# Substitutions in a minibinder against a Legionellaceae 8-oxo-dGTP diphosphatase

Target, 8-oxo-dGTP diphosphatase: MKVAIAVIYNSEQQILITKRAAHIPHGGFWEFPGGKLESHETPEAALLREIKEEVGLDVIQYDFLSQIDEPREKDTLSLFVFLIHQFHGEAKRLESQADLMWVKPHELRQFQFPATNQSILTWIDEHFSSKIDNRAC

Starting minibinder, 86 residues: NRRRRLIRLYRRRRRRLILQLAILKGGYKNAMSGENVELFSPSQKKQYKAAKKDPKGFKRKYRKEKRRLKRLIRREERRERAARRR

Structure prediction before any mutation:
Amino acid sequence: MKVAIAVIYNSEQQILITKRAAHIPHGGFWEFPGGKLESHETPEAALLREIKEEVGLDVIQYDFLSQIDEPREKDTLSLFVFLIHQFHGEAKRLESQADLMWVKPHELRQFQFPATNQSILTWIDEHFSSKIDNRAC
Amino acid sequence: NRRRRLIRLYRRRRRRLILQLAILKGGYKNAMSGENVELFSPSQKKQYKAAKKDPKGFKRKYRKEKRRLKRLIRREERRERAARRR
Repeated sequence: MKVAIAVIYNSEQQILITKRAAHIPHGGFWEFPGGKLESHETPEAALLREIKEEVGLDVIQYDFLSQIDEPREKDTLSLFVFLIHQFHGEAKRLESQADLMWVKPHELRQFQFPATNQSILTWIDEHFSSKIDNRAC
Repeated sequence: NRRRRLIRLYRRRRRRLILQLAILKGGYKNAMSGENVELFSPSQKKQYKAAKKDPKGFKRKYRKEKRRLKRLIRREERRERAARRR
């Protein structure tokens, strides 16, 4: 199964997260906007569609971050993670989300995310630290 | 209040530069690996082609831009601190 995941930044350098409805599987967990690819749909098309459908934003600029593969008993879950750094519109709960928040990168660890999102959180910690690495790399 | 507006201005500039640095680092990693090119944005595909054509030149440009962004971030930090002292 293939899923597009959006890490969306606003002009205040906050990241958009949404809370799952309490009555569905993993209810009360926070997550990044995203969804399954449809038949014959590219990950880019899925990304833009899911962001518009779920939170009502029009993507202007994005970059691919990473693919994360989670082996499962009968298939593999592939997460295609994208950074959204320019968009139009105001984020809204347009589906069954229990909550929606803009959160500063260093505050994300206060929220409970699925285990599959831990690599995304690690990437955010490494790239959006307030400390500047002065070493040559 | 002019002082508060300056502090917010310098903070906003610094945060934008940090995002630019993160995009630069992620773009370099992806361009040099050449993995998942079909998922790249148009900008990332351009970076990948440049990296493939001249890897050493691409690395030099990356290092130069990385140093420039880090320098600008530190400058905005100093400006914010100076504005707060008053």

The site spans strands of the target bearing Tyr9, Phe64, Leu65, Phe80, Leu83 and His85, and a helix bearing Trp123, His127 and Phe128. The binder meets it mainly with its first helix and the following loop. All structures and outcomes here are computational predictions, not assay results.

Every substitution is in the binder. Each variant is made from and compared with the reference, the best design so far.

## 1. Positions 19 and 30

With methionine in place of Leu19 and threonine in place of Asn30, the variant ranks lower than the starting design. Met19 adds a contact with target Gln13, but Thr30 loses asparagine's hydrogen bonds to the target backbone at Phe64 and Leu65, a plausible cost.

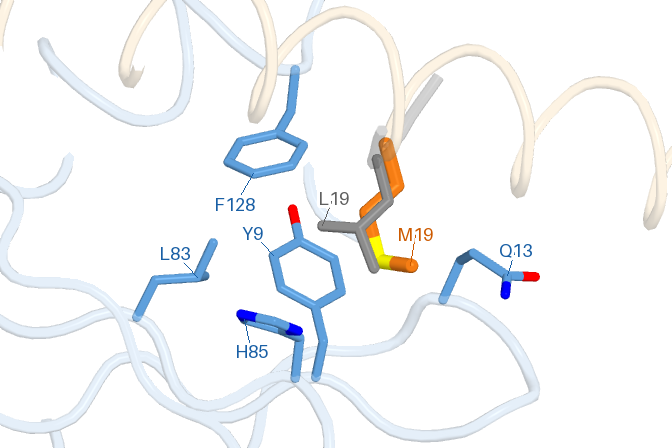
Methionine in place of Leu19 near target Tyr9, Gln13 and Phe128, with the old side chain gray, the new one orange and target residues blue. The close-ups each come from a single predicted structure, whose polar contacts are dashed; only those that persist from model to model count as bonds in the text.

## 2. Positions 15 and 81

Phenylalanine in place of Arg15 and alanine in place of Arg81 raise predicted affinity, and this variant becomes the reference. Arg15 forms a salt bridge with target Glu12 but lies near the target's positive Lys104. Phe15 gives up both interactions and rests against target Tyr9 and Gln13. Position 81 has no lasting contact either way, so aromatic packing and relief of repulsion are the likelier explanation.

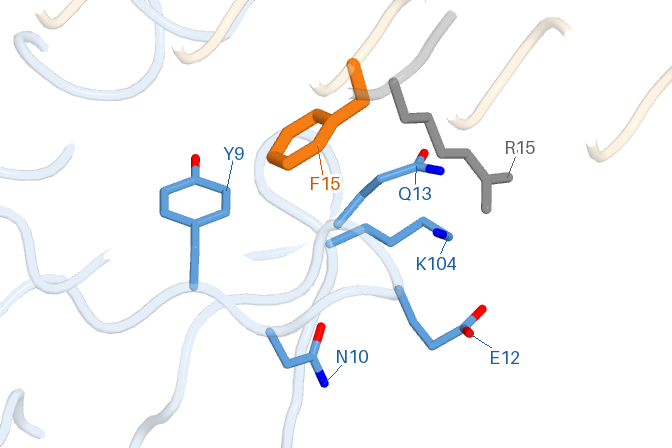
Phenylalanine in place of Arg15, beside target Tyr9, Glu12, Gln13 and Lys104.

## 3. Positions 26 and 39

With glutamine in place of Gly26 and phenylalanine in place of Leu39, the modelled interaction gets stronger, and both are carried forward. Where glycine only grazes target Leu65, Gln26 packs against it and hydrogen-bonds to its backbone and to target Trp123. Phe39 keeps leucine's contacts and also reaches target Leu37. Either substitution could account for the gain.

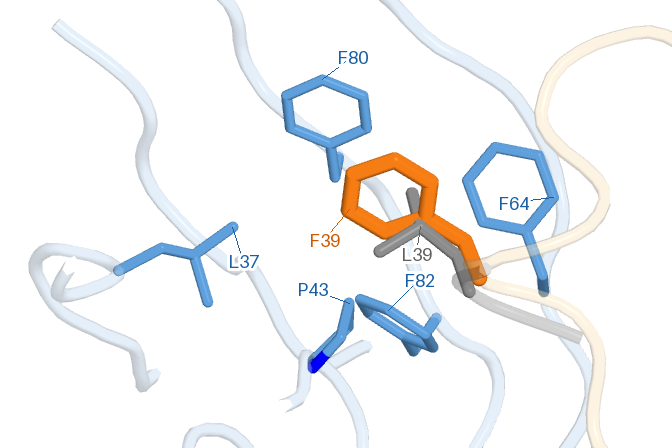
Phenylalanine in place of Leu39, among target Leu37, Pro43, Phe64, Phe80 and Phe82.

## 4. Positions 18 and 22

Valine in place of both Ile18 and Ala22 leaves the ranking about the same, and the reference stands. Val18 loses its hold on target Phe128, while Val22 meets target Trp123, His127 and Phe128 as alanine does. Both changes may be tolerated, or their effects may cancel.

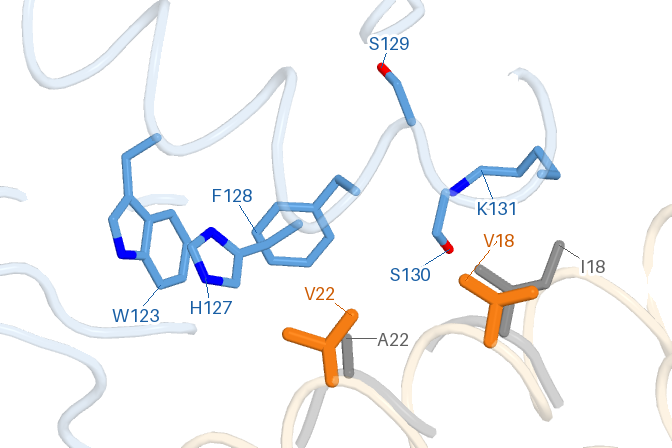
Valines in place of Ile18 and Ala22, near target Trp123, His127 and Phe128.

## 5. Positions 23 and 36

The variant with glycine in place of Ile23 and tyrosine in place of Asn36 ranks far worse. It cannot be placed reliably on the target, so its contacts are unknown. Glycine removes the side chain that covers target Leu83 and His85 and may loosen the helix, while tyrosine may be too bulky beside target Phe64 and Gln67.

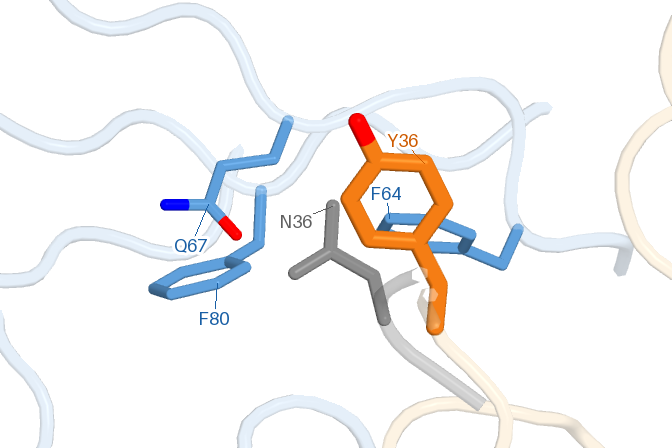
Tyrosine in place of Asn36, with target Phe64, Gln67 and Phe80.

## 6. Positions 26 and 39

With proline in place of Gln26 and leucine in place of Phe39, predicted affinity is much lower. Pro26 still touches target Leu65 but loses glutamine's hydrogen bonds, and binder Ile23 parts from target His85. Leu39 falls short of target Leu37. Proline, which lacks a backbone NH and tends to disrupt helices, is the more likely cause.

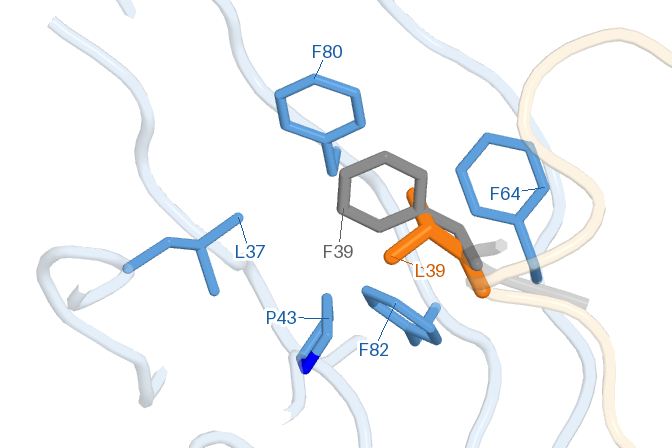
Leucine in place of Phe39, among target Leu37, Pro43, Phe64, Phe80 and Phe82.

## 7. Positions 25 and 39

Tyrosine in place of Lys25 and isoleucine in place of Phe39 make the modelled interaction much weaker. Tyr25 finds new contacts with target His127 and the terminal Ala136 and Cys137, whereas Ile39 loses target Leu37 and Phe82. A side chain branched near the backbone may fit this patch poorly, and contacts with a chain end may offer little in return.

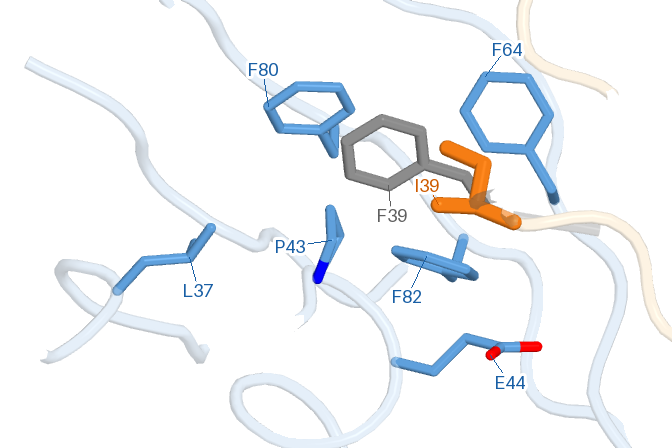
Isoleucine in place of Phe39, with target Leu37, Phe64, Phe80 and Phe82.

## 8. Positions 14 and 19

With isoleucine in place of Arg14 and alanine in place of Leu19, the design is predicted to bind far worse. Ile14 forfeits only arginine's faint contact with target Ser129 to Lys131. Ala19 no longer reaches target Leu83, and binder Ala22 loses target Phe128, which suggests that thinner hydrophobic packing along the helix is the problem.

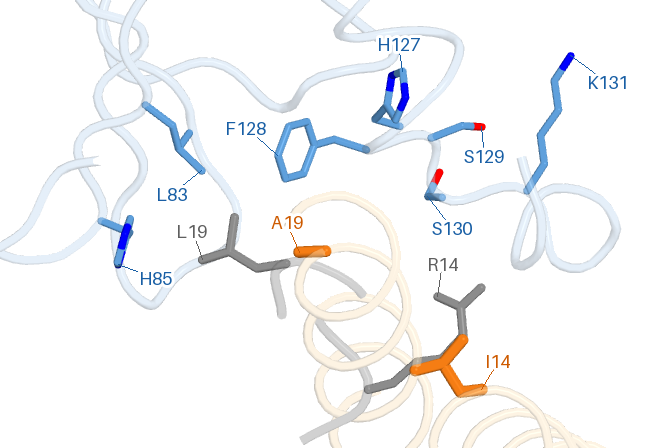
Alanine in place of Leu19 and isoleucine in place of Arg14, near target Leu83, Phe128 and Ser130.

## 9. Positions 23 and 66

Methionine in place of Ile23, together with alanine in place of Lys66, ranks lower. Met23 lies against target Leu83 and His85 as isoleucine does, and position 66 has no persistent contact before or after. Binder Gln26 trades its hydrogen bond to target Trp123 for packing, but that bond also goes in variant 4 without a penalty. The contacts do not clearly explain this result.

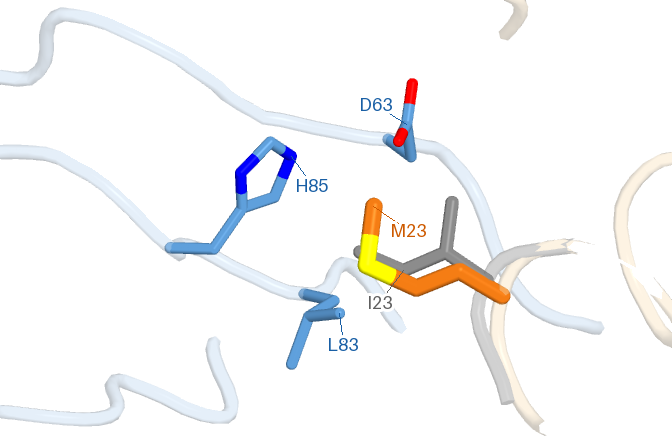
Methionine in place of Ile23, beside target Asp63, Leu83 and His85.

## 10. Positions 39 and 41

With tyrosine in place of Phe39 and tryptophan in place of Ser41, the variant ranks far lower. No dependable bound arrangement emerges. Tyrosine would bring a hydroxyl into a hydrophobic patch, and tryptophan would crowd the spot where serine hydrogen-bonds to target Asp63, so either could be responsible.

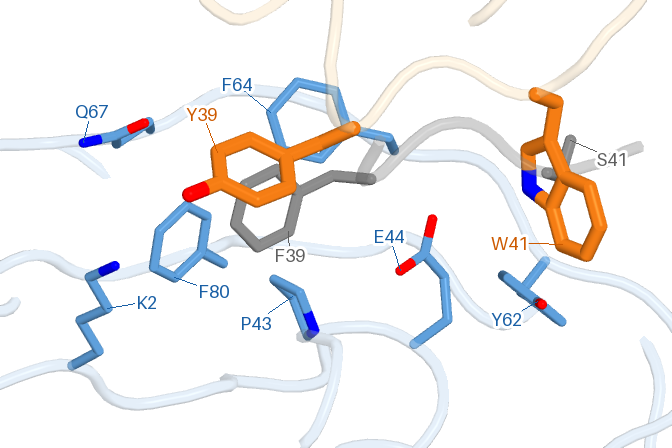
Tyrosine in place of Phe39 and tryptophan in place of Ser41, with target Pro43, Tyr62, Phe64 and Phe80.

## 11. Positions 12 and 36

Lysine in place of Arg12 and methionine in place of Asn36 lower predicted affinity sharply. Lys12 preserves the salt bridge with target Glu12. Met36 lies against target Phe64, Gln67 and Phe80 but lacks asparagine's hydrogen bond to Gln67. The loop may need a small polar residue here, although the contacts hardly explain so large a drop.

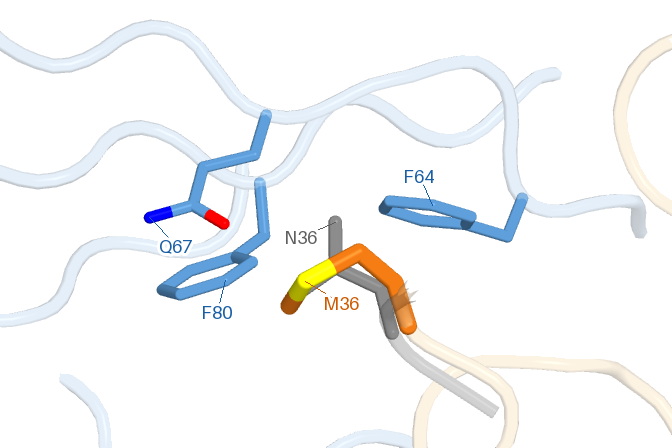
Methionine in place of Asn36, beside target Phe64, Gln67 and Phe80.

## 12. Positions 15 and 41

With histidine in place of Phe15 and methionine in place of Ser41, the modelled interaction gets far weaker. His15 makes a backbone hydrogen bond to target Tyr9 but loses the packing against Tyr9 and Phe128. Met41 loses the hydrogen bond to target Asp63. The binder also shifts, and its Phe39 leaves target Leu37 and Phe82, so the damage seems to spread beyond the substituted positions.

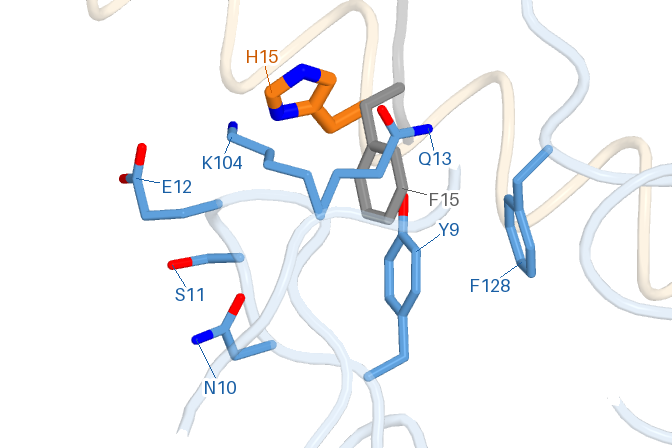
Histidine in place of Phe15, near target Tyr9, Gln13 and Phe128.

## 13. Positions 23 and 40

The variant carrying asparagine in place of Ile23 and methionine in place of Phe40 ranks much worse. Its position on the target is uncertain. In the reference, Ile23 covers target Leu83 and His85, and Phe40 leans on target Phe64. A polar residue at the first site and the loss of a ring at the second could each undermine that packing.

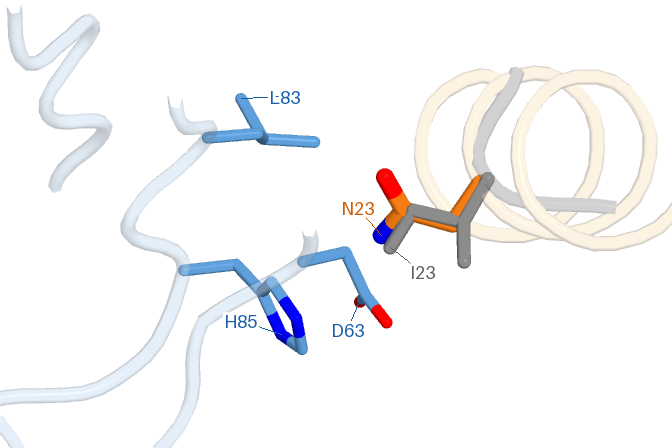
Asparagine in place of Ile23, overlaid on the reference pose beside target Asp63, Leu83 and His85.

## 14. Positions 26 and 36

Proline in place of Gln26 and glycine in place of Asn36 give a design predicted to bind much worse. Pro26 touches target Trp123 without glutamine's hydrogen bonds, and Gly36 merely brushes target Phe64. Binder Ile23 and Phe39 lose contacts too, consistent with a distorted helix, a slacker loop or both.

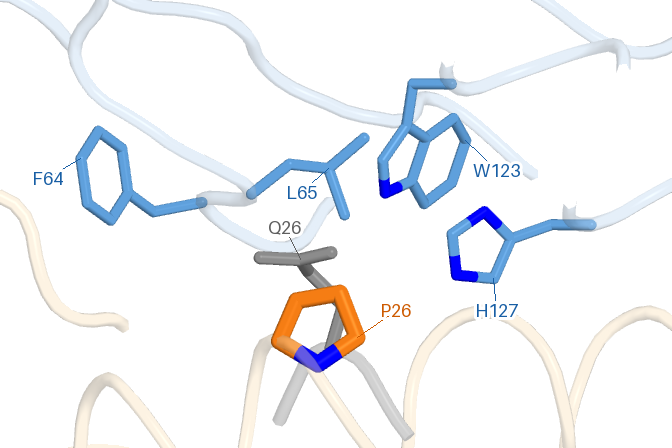
Proline in place of Gln26, with target Phe64, Leu65, Trp123 and His127.

## 15. Positions 35 and 39

With lysine in place of Glu35 and leucine in place of Phe39, the variant ranks higher and becomes the reference. Position 35 has no stable target contact in either form. Leu39 keeps target Pro43, Phe64 and Phe80 but loses Leu37 and Phe82. Farther off, binder Phe15 gains a backbone hydrogen bond to target Tyr9 and packing against Glu12, and binder Leu19 reaches target His85.

The local contacts do not explain the gain, though the charge reversal might act at longer range. Since leucine is acceptable here, proline looks more likely to be the cause in variant 6.

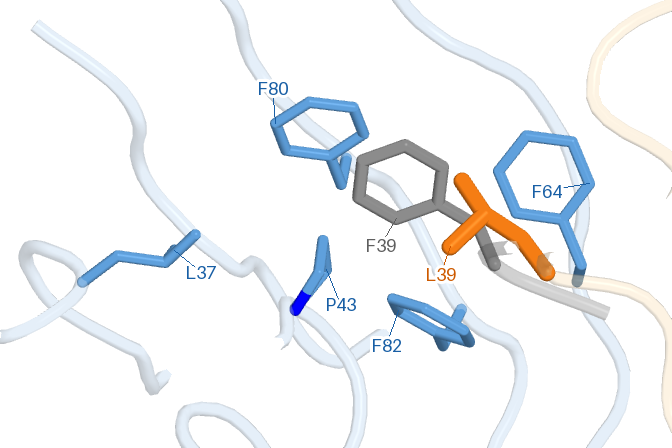
Leucine in place of Phe39, near target Leu37, Pro43, Phe64, Phe80 and Phe82.

## 16. Positions 19 and 36

With phenylalanine in place of Leu19 and glycine in place of Asn36, predicted affinity is far lower. Phe19 adds target Gln13, Pro105 and Phe128 but leaves His85, as does binder Ile23, and binder Phe15 loses its backbone hydrogen bond. Gly36 scarcely meets target Phe64. The larger ring may displace its neighbours, and glycine may again loosen the loop.

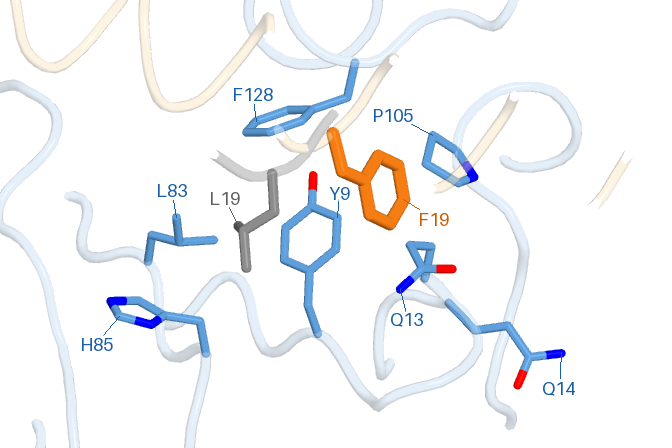
Phenylalanine in place of Leu19, among target Tyr9, Gln13, His85, Pro105 and Phe128.

## The resulting design

Variant 15 is the best overall: NRRRRLIRLYRRRRFRLILQLAILKQGYKNAMSGKNVELFSPSQKKQYKAAKKDPKGFKRKYRKEKRRLKRLIRREERREAAARRR

It differs from the start by Phe15, Gln26, Lys35 and Ala81, with position 39 back at leucine. It ranks far better than the starting design, and its interface is predicted with confidence.

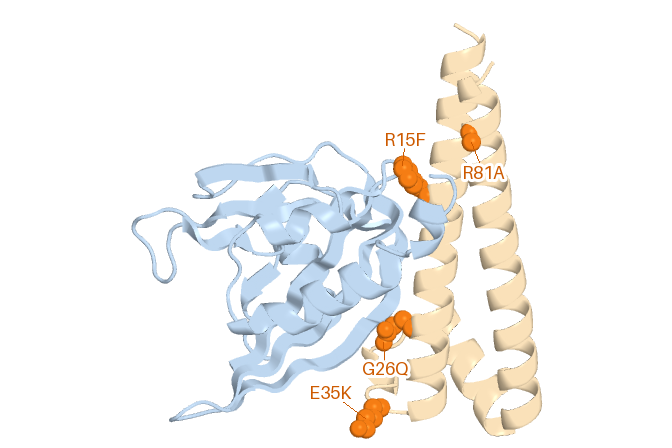
The final complex, with the target pale blue, the binder pale orange and side chains that differ from the start as orange spheres.

## What this target wants from a binder

Along the binder's first helix, the predictions favor a hydrophobic face: phenylalanine at 15 near target Tyr9 and Gln13, leucine at 19 against target Tyr9 and His85, and isoleucine at 23 over target Leu83 and His85. Binder Ile18 and Ala22 meet target Phe128 and tolerate a joint change to valine. Further along, the predictions favor the amides Gln26 and Asn30, which, with binder Gln44, hydrogen-bond to the target backbone around Phe64 and Leu65.

In the binder's loop, they favor asparagine at 36, leucine or phenylalanine at 39 and phenylalanine at 40, all around target Phe64, with serine at 41 bonding to target Asp63. Lysine at 35 accompanies a gain without a direct contact.

Substitutions to avoid, by these predictions, include proline at 26, glycine or asparagine at 23, much smaller or larger residues at 19 and 36, isoleucine or tyrosine at 39, and bulk at 41. Each comes paired with another substitution, so its individual effect remains an inference. Extra contacts alone are a poor guide, since several variants that add them while losing existing packing or hydrogen bonds rank lower.